How do you grip a protein surface that offers the hydrogen-bonding edges of strands, patches of hydrophobic side chains and a charged loop, all close together? Polar groups that give up water need new partners, and nonpolar groups need a close fit. That is the problem posed by our target, a NUDIX hydrolase from Actinomycetes.

Here is the target: MMLHRKTDELTQWEIPGGKLEPGEEPEQTAVRELREEVGVEVDIERRLGEREFFQGDCRMVYTWFLAAITSGRPEPLEPIHDRLSYHHVAEWADMVDQLSPNSRNFISEVSRGGISL

And here is our starting minibinder, 94 residues long: SRERVIVGVPKYLPVDEEHAGFIAKKLAKIYLVDPEEALKRVKKLAESSGSGEIVRRHIKSVVENTKDEEKREKLKEFLKKVEEIVKEYEAANN

Predicted complex (target, then binder):
């Protein structure tokens, strides 16, 4: 599942997620962000992997998790997202020009076998 | 079974000393042409994971090594503003 960001500045498909808050472990952030952005409760099943990169001058690492929905019905809850959609990895790979950089990195890692789903 | 979803969690990492040196030289050049853009970039580095102090130290070195008096005075102004930005974010993170 990805969220479609549509603002005056940016239109793209993106994996749900967001920054840690003080005192959070990454798994806690993952659960909280899915609740806030998508309206679902989840169990974290696996840590899928991570990729380090630069975004401008900032050095970053993204970690990806596989989560199972335990309750709630997915919907875009934030004003910056107008819809959400499910596609197989191969379908997202055909849409890379519409994906956020982090989502492209995720699709690339799955396609090259660096992440196993 | 249960429906599944992928979720991503970003974490900013501090830049190393060598990289901070490159960034500081770049920001000094930007400041001489577009002060607002240079300060915007410093704020982002300070906000992102404490990289502000490392870059501030290297900006101070750029000022000290600038021989052109006019440029050096303008870069002292830049450094003073950078110190204020870094202090604000360091205080917020303590």
């Amino acid at each position: 599942m990805m969220l479609h960001r549509k603002t005056d500045e940016l239109t793209q498909w993106e994996i749900p997620g967001g920054k840690l808050e003080p005192g959070e472990e990454p798994e806690q952030t993952a659960v909280r962000e899915l609740r806030e952005e998508v309206g679902v409760e989840v169990d974290i099943e696996r840590r899928l992997g991570e990729r380090e990169f630069f975004q401008g001058d900032c050095r970053m690492v993204y970690t990806w998790f596989l989560a199972a929905i335990t309750s709630g019905r997915p919907e875009p809850l934030e004003p910056i997202h107008d819809r959400l959609s499910y596609h197989h990895v191969a379908e997202w790979a055909d849409m890379v020009d519409q994906l956020s950089p982090n989502s492209r990195n995720f699709i690339s890692e799955v396609s090259r076998g660096g992440i196993s789903l | 079974s249960r429906e599944r979803v992928i979720v991503g969690v970003p974490k900013y990492l501090p830049v190393d000393e060598e990289h901070a040196g490159f960034i500081a030289k770049k920001l000094a050049k930007i400041y001489l042409v577009d002060p607002e853009e240079a300060l915007k970039r410093v704020k982002k580095l300070a906000e992102s994971s404490g990289s502000g102090e490392i870059v501030r130290r290297h900006i101070k070195s750029v000022v000290e090594n600038t021989k052109d008096e006019e440029k050096r005075e303008k870069l002292k102004e830049f450094l003073k503003k950078v110190e204020e930005i870094v202090k604000e974010y360091e205080a917020a993170n303590n």

The binder lays its first strand along the target, pairing backbone with backbone, while its first two helices meet the target's F54, D57 and C58. Every structure and binding outcome here is a computer prediction, and none is a measurement. All mutations are in the binder, and each design builds on the best design so far.

## Design 1: positions 12 and 48

Were the binder to take on Y12→F and S48→M, we would expect essentially no change in binding. Phenylalanine lies against the target's K19, C58 and M60 just as tyrosine does, suggesting that the hydroxyl is dispensable at this stage. Methionine reaches the target's K19, whereas serine has no lasting partner. We keep neither mutation.

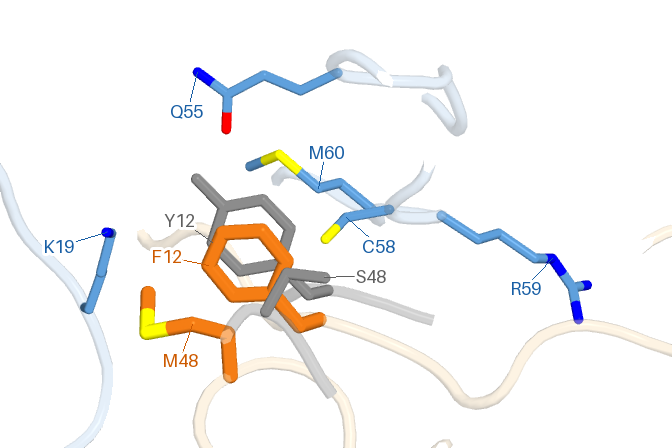
Y12→F and S48→M, with old side chains in gray, new ones in orange, and target residues including K19, C58 and M60 in blue. In every panel, a dashed line is a polar contact in that particular model; some don't hold up in repeat predictions, and the text doesn't count them.

## Design 2: positions 4 and 10

For R4→H with P10→E, the predicted outcome is about the same affinity. Histidine replaces a salt bridge to the target's E45 with a hydrogen bond. Glutamate has the backbone NH that proline lacks, and position 10 now pairs with the backbone of the target's G18 and L20. With no net benefit, we stay with the starting design.

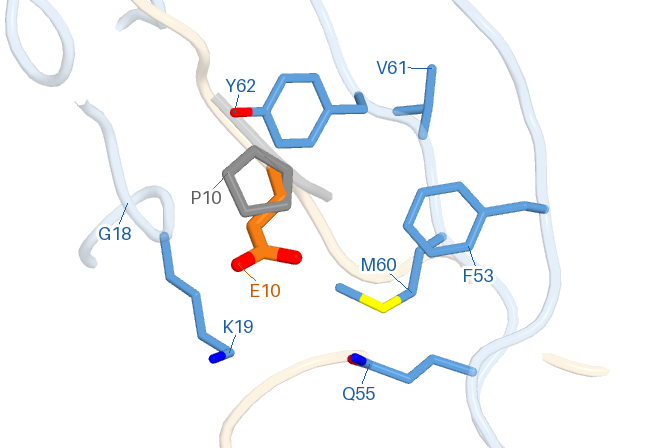
P10→E beside the target's G18, K19, M60 and Y62.

## Design 3: positions 3 and 26

In the variant with E3→V and K26→N, predicted recognition of the target roughly equals that of the best design so far. Valine still rests on the target's I69 and Y86 but loses the hydrogen bond to Y86. Asparagine gives up the salt bridge to the target's D57. Neither polar contact seems essential, and neither mutation goes forward.

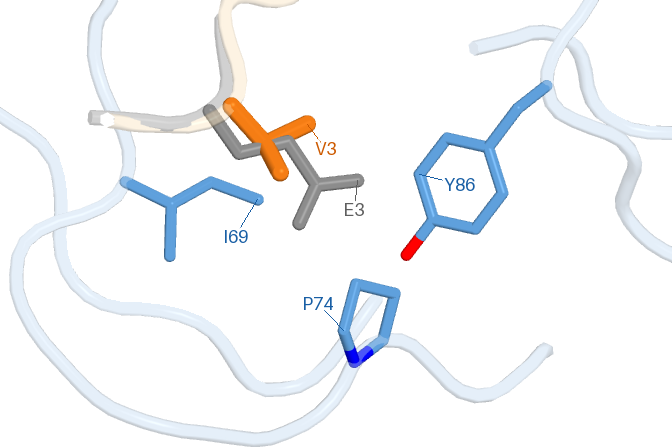
E3→V near the target's I69, P74 and Y86.

## Design 4: positions 6 and 10

Now it is I6→F and P10→S that we consider, and predicted binding improves. Like isoleucine, phenylalanine sits among the target's L48, L66 and F106, but it trades I15 for L117. Serine makes backbone hydrogen bonds to the target's G18 and L20, which proline only leans on. Glutamate makes those bonds too, without a gain, so the larger ring in its hydrophobic patch may be what helps, though we cannot separate the mutations. We keep both.

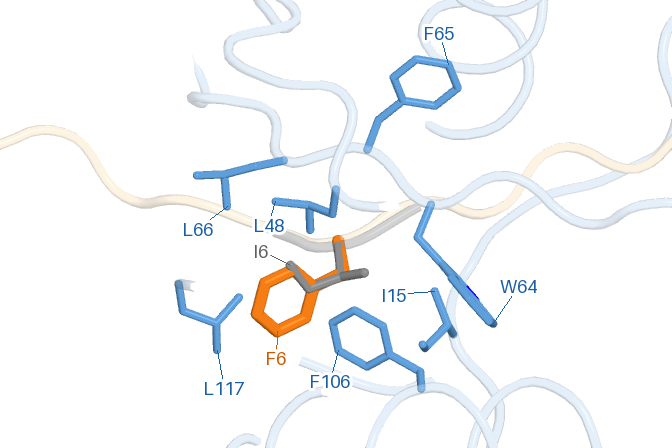
I6→F among the target's I15, L48, L66, F106 and L117.

## Design 5: positions 3 and 13

If the binder took on E3→Q and L13→A, modelled binding would stay about level. Glutamine preserves glutamate's contacts. Alanine no longer reaches the target's E52, M60 or V61, yet holds its backbone hydrogen bond to R59, so a long side chain appears unnecessary here. We set the pair aside.

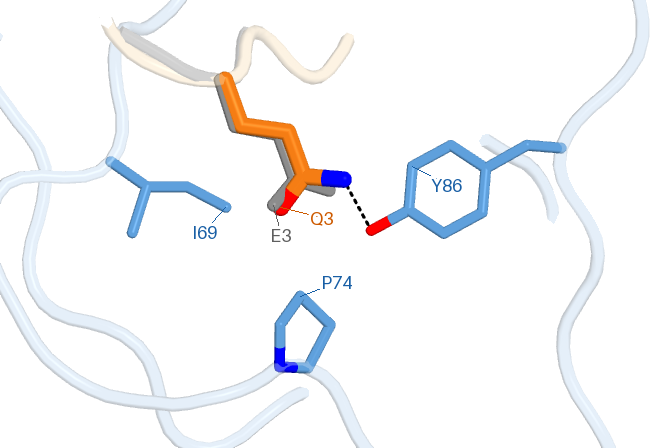
E3→Q with the target's I69, P74 and Y86.

## Design 6: positions 5 and 13

For V5→N with L13→V, the prediction is a gain of affinity. Position 5 leaves the target's M1 and L34 and hydrogen-bonds to Y86, whose hydroxyl is a natural partner for an amide. Valine at 13 loses the target's E52 but still covers R59, M60 and V61.

Contacts near the binder's N terminus shift too: its R4 pairs with the backbone of the target's M1, while its R2 loses a salt bridge to the target's D43. Both mutations go forward, and they share the credit.

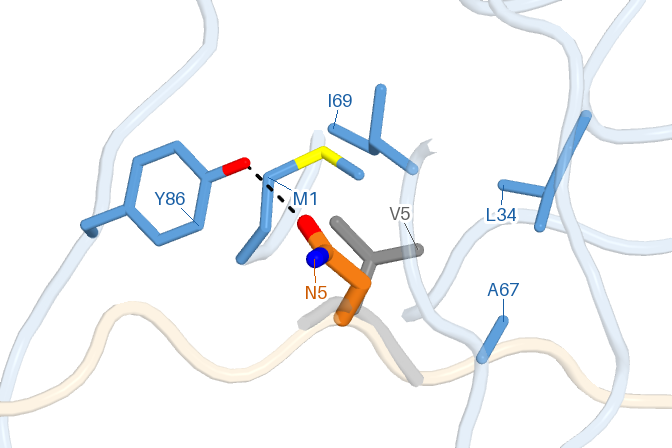
V5→N amid the target's M1, L34, A67, I69 and Y86.

## Design 7: positions 10 and 15

With S10→L and V15→D, computed recognition is far poorer than in the best design so far. Leucine keeps the backbone pairing and adds contact with the target's K19, F53 and M60. Aspartate loses valine's faint touch on the target's D57 and R59. Meanwhile, the binder's P14, H19 and K44 let go of the target's R59, F54 and C58, respectively. Extra bulk, or a negative charge near D57, may disturb this region. We drop both.

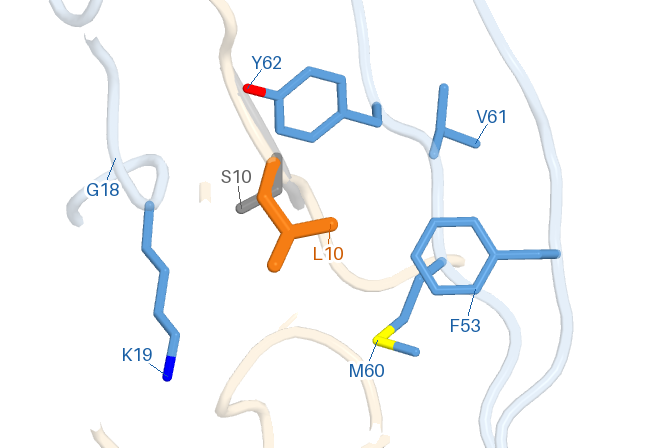
S10→L against the target's K19, F53, M60 and Y62.

## Design 8: position 45

Here it is L45→A alone that we follow, and predicted binding worsens. Leucine extends from the binder's second helix to the target's D57 and C58, while alanine makes no stable contact. We can infer that leucine's fit against this stretch matters, and it stays.

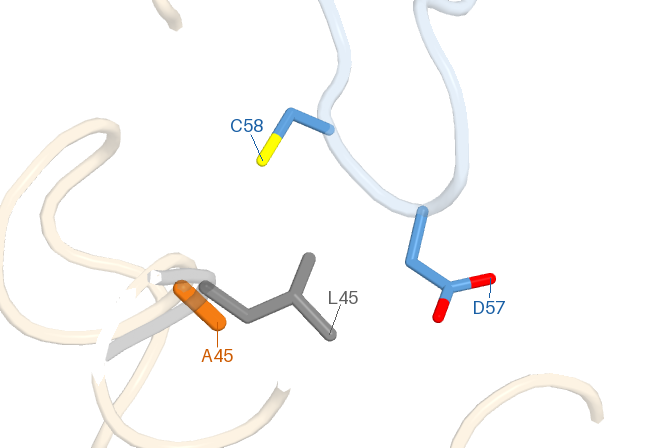
L45→A opposite the target's D57 and C58.

## Design 9: position 15

Were the binder to take on V15→L, the expected result would be better binding. Valine only grazes the target's D57 and R59, whereas the longer leucine settles against F54. Covering that aromatic ring is a plausible explanation. This mutation comes alone, so it earns the credit, and we keep it.

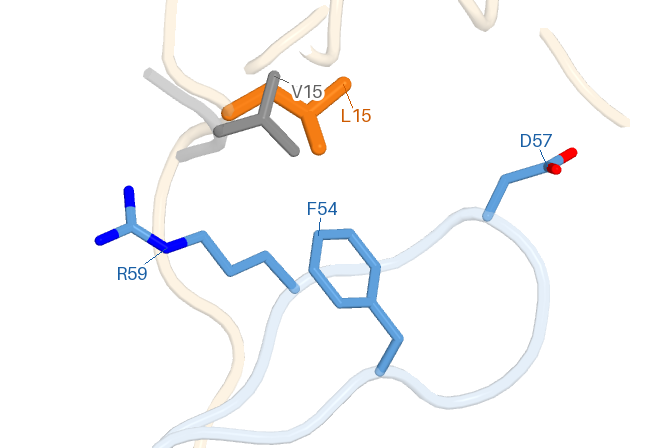
V15→L near the target's F54, D57 and R59.

## Design 10: positions 10 and 13

For S10→N with V13→I, predicted affinity is about unchanged. Asparagine retains the backbone pairing and touches the target's K19, M60 and Y62, and isoleucine adds the target's E52. Notice that added contact need not bring a gain. We adopt neither.

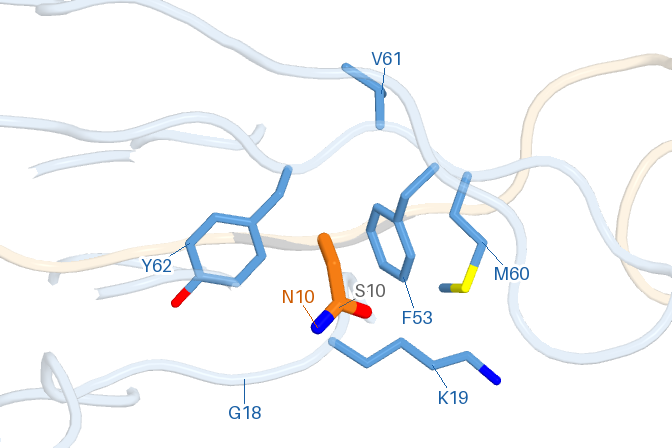
S10→N alongside the target's G18, K19, M60 and Y62.

## Design 11: position 19

In the H19→N variant, modelled recognition is on a par with the best design so far. Either side chain rests on the target's F54, so this contact apparently does not require histidine's ring. We leave histidine in place.

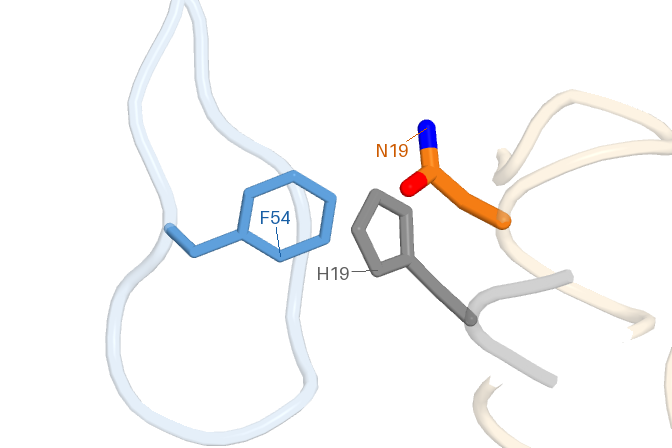
H19→N next to the target's F54.

## Design 12: positions 6 and 12

We turn to F6→I and Y12→R, where predicted binding worsens sharply. Isoleucine loses the target's L117, though it picks up L48 and W64. At position 12, tyrosine by now both lies against the target's K19 and hydrogen-bonds to it, and arginine instead puts a positive charge beside that lysine. Repulsion and the loss of the ring at position 6 could both contribute. The aromatic residues stay.

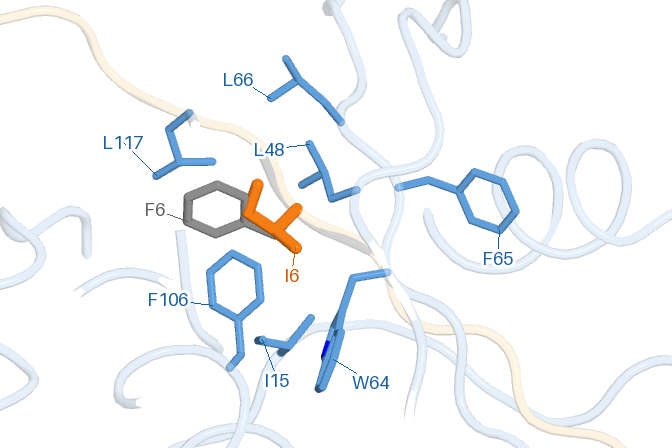
F6→I among the target's I15, L48, W64, L66, F106 and L117.

## Design 13: positions 23 and 30

Give the binder I23→V and I30→V, and binding is predicted to improve. Each mutation trims a carbon from the first helix. Position 23 still touches the target's D57, position 30 still has no regular partner, and the binder's L15 actually loses the target's F54. The contacts do not explain this gain, but we carry both forward.

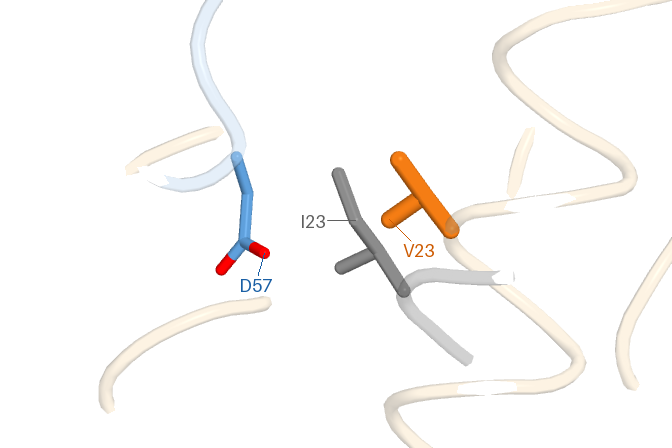
I23→V beside the target's D57.

## Design 14: positions 9 and 16

For V9→I with D16→Y, the predicted outcome is a loss of affinity. Isoleucine, though larger than valine, loses the target's L20 and P26, perhaps because it fits this pocket less well. Tyrosine gains hydrogen bonds to the target's E52 and R59, but the binder's R41 loses its salt bridge to the target's D57. Either mutation could be responsible, and we discard both.

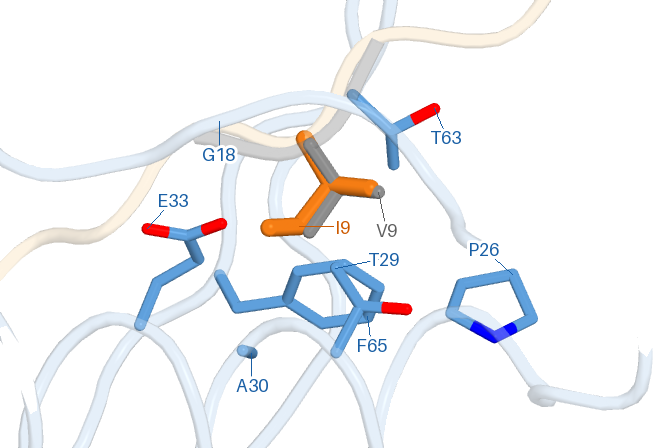
V9→I surrounded by the target's P26, T29, A30 and F65.

## Design 15: positions 3 and 45

In the variant with E3→Q and L45→M, computed recognition falls far below that of the best design so far. Glutamine stays on the target's Y86, while methionine keeps the target's D57 but loses C58. Since glutamine is tolerated in design 5, suspicion falls on methionine. Yet alanine loses more contact at less cost, so the contacts leave the size of this drop unexplained. Neither is kept.

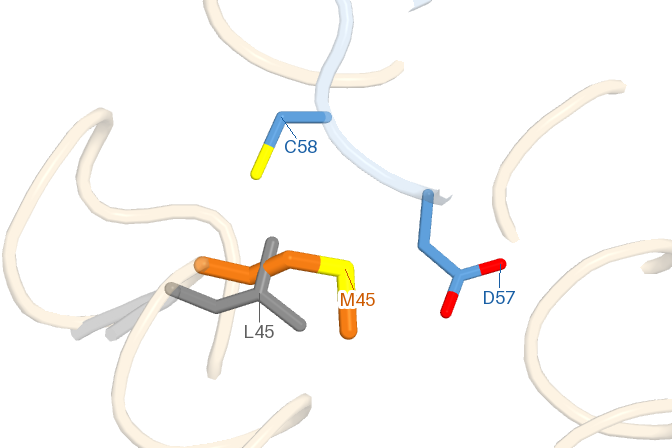
L45→M facing the target's D57 and C58.

## Design 16: positions 10 and 26

Now it is the turn of S10→G and K26→R, and predicted binding weakens. Arginine preserves the salt bridge to the target's D57. Glycine keeps the backbone pairing but loses the target's Y62, and the binder's F6 slips off the target's I15. A more flexible strand may be the cause, although glycine is not tested alone. We keep neither.

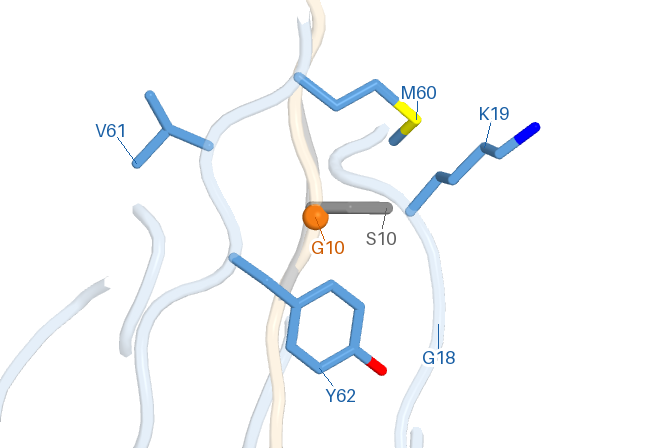
S10→G near the target's G18, K19 and Y62.

## The design we arrive at

The best overall is design 13, which carries V5→N, I6→F, P10→S, L13→V, V15→L, I23→V and I30→V. It is predicted to bind far better than the start, and its interface is modelled with confidence.

Its sequence is: SRERNFVGVSKYVPLDEEHAGFVAKKLAKVYLVDPEEALKRVKKLAESSGSGEIVRRHIKSVVENTKDEEKREKLKEFLKKVEEIVKEYEAANN

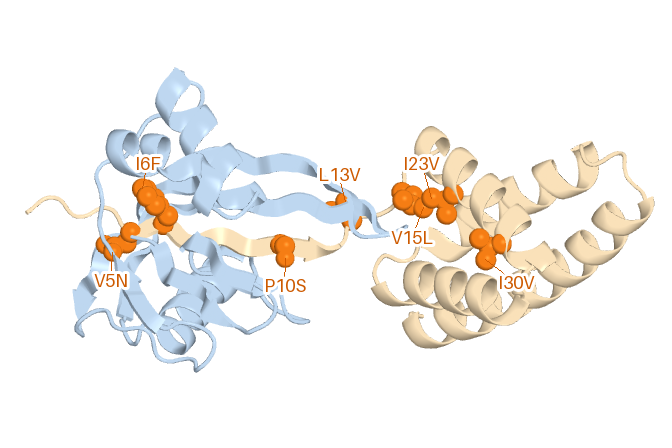
The final complex, with the target in pale blue, the binder in pale orange, and side chains that differ from the start as orange spheres.

So what does this target want? The predictions favor a strand that pairs with the target's backbone across binder positions 5 to 11. Along it, they favor asparagine at 5 by the target's Y86, phenylalanine at 6 in the hydrophobic patch, valines at 7 and 9 against the target's A30 and F65, and a small polar residue at 10. Just beyond, they favor an aromatic ring at 12 beside the target's K19, and a compact valine at 13. Most of these preferences rest on paired mutations, and position 7 is never varied.

The clearest evidence is for leucine at binder positions 15 and 45, with the latter covering the target's D57 and C58. Positions 3 and 19 look more forgiving. More tentatively, the predictions argue against leucine or glycine at 10, extra bulk at 9, a positive charge at 12 and a negative one at 15. At 45, they favor leucine over both the short alanine and the flexible methionine.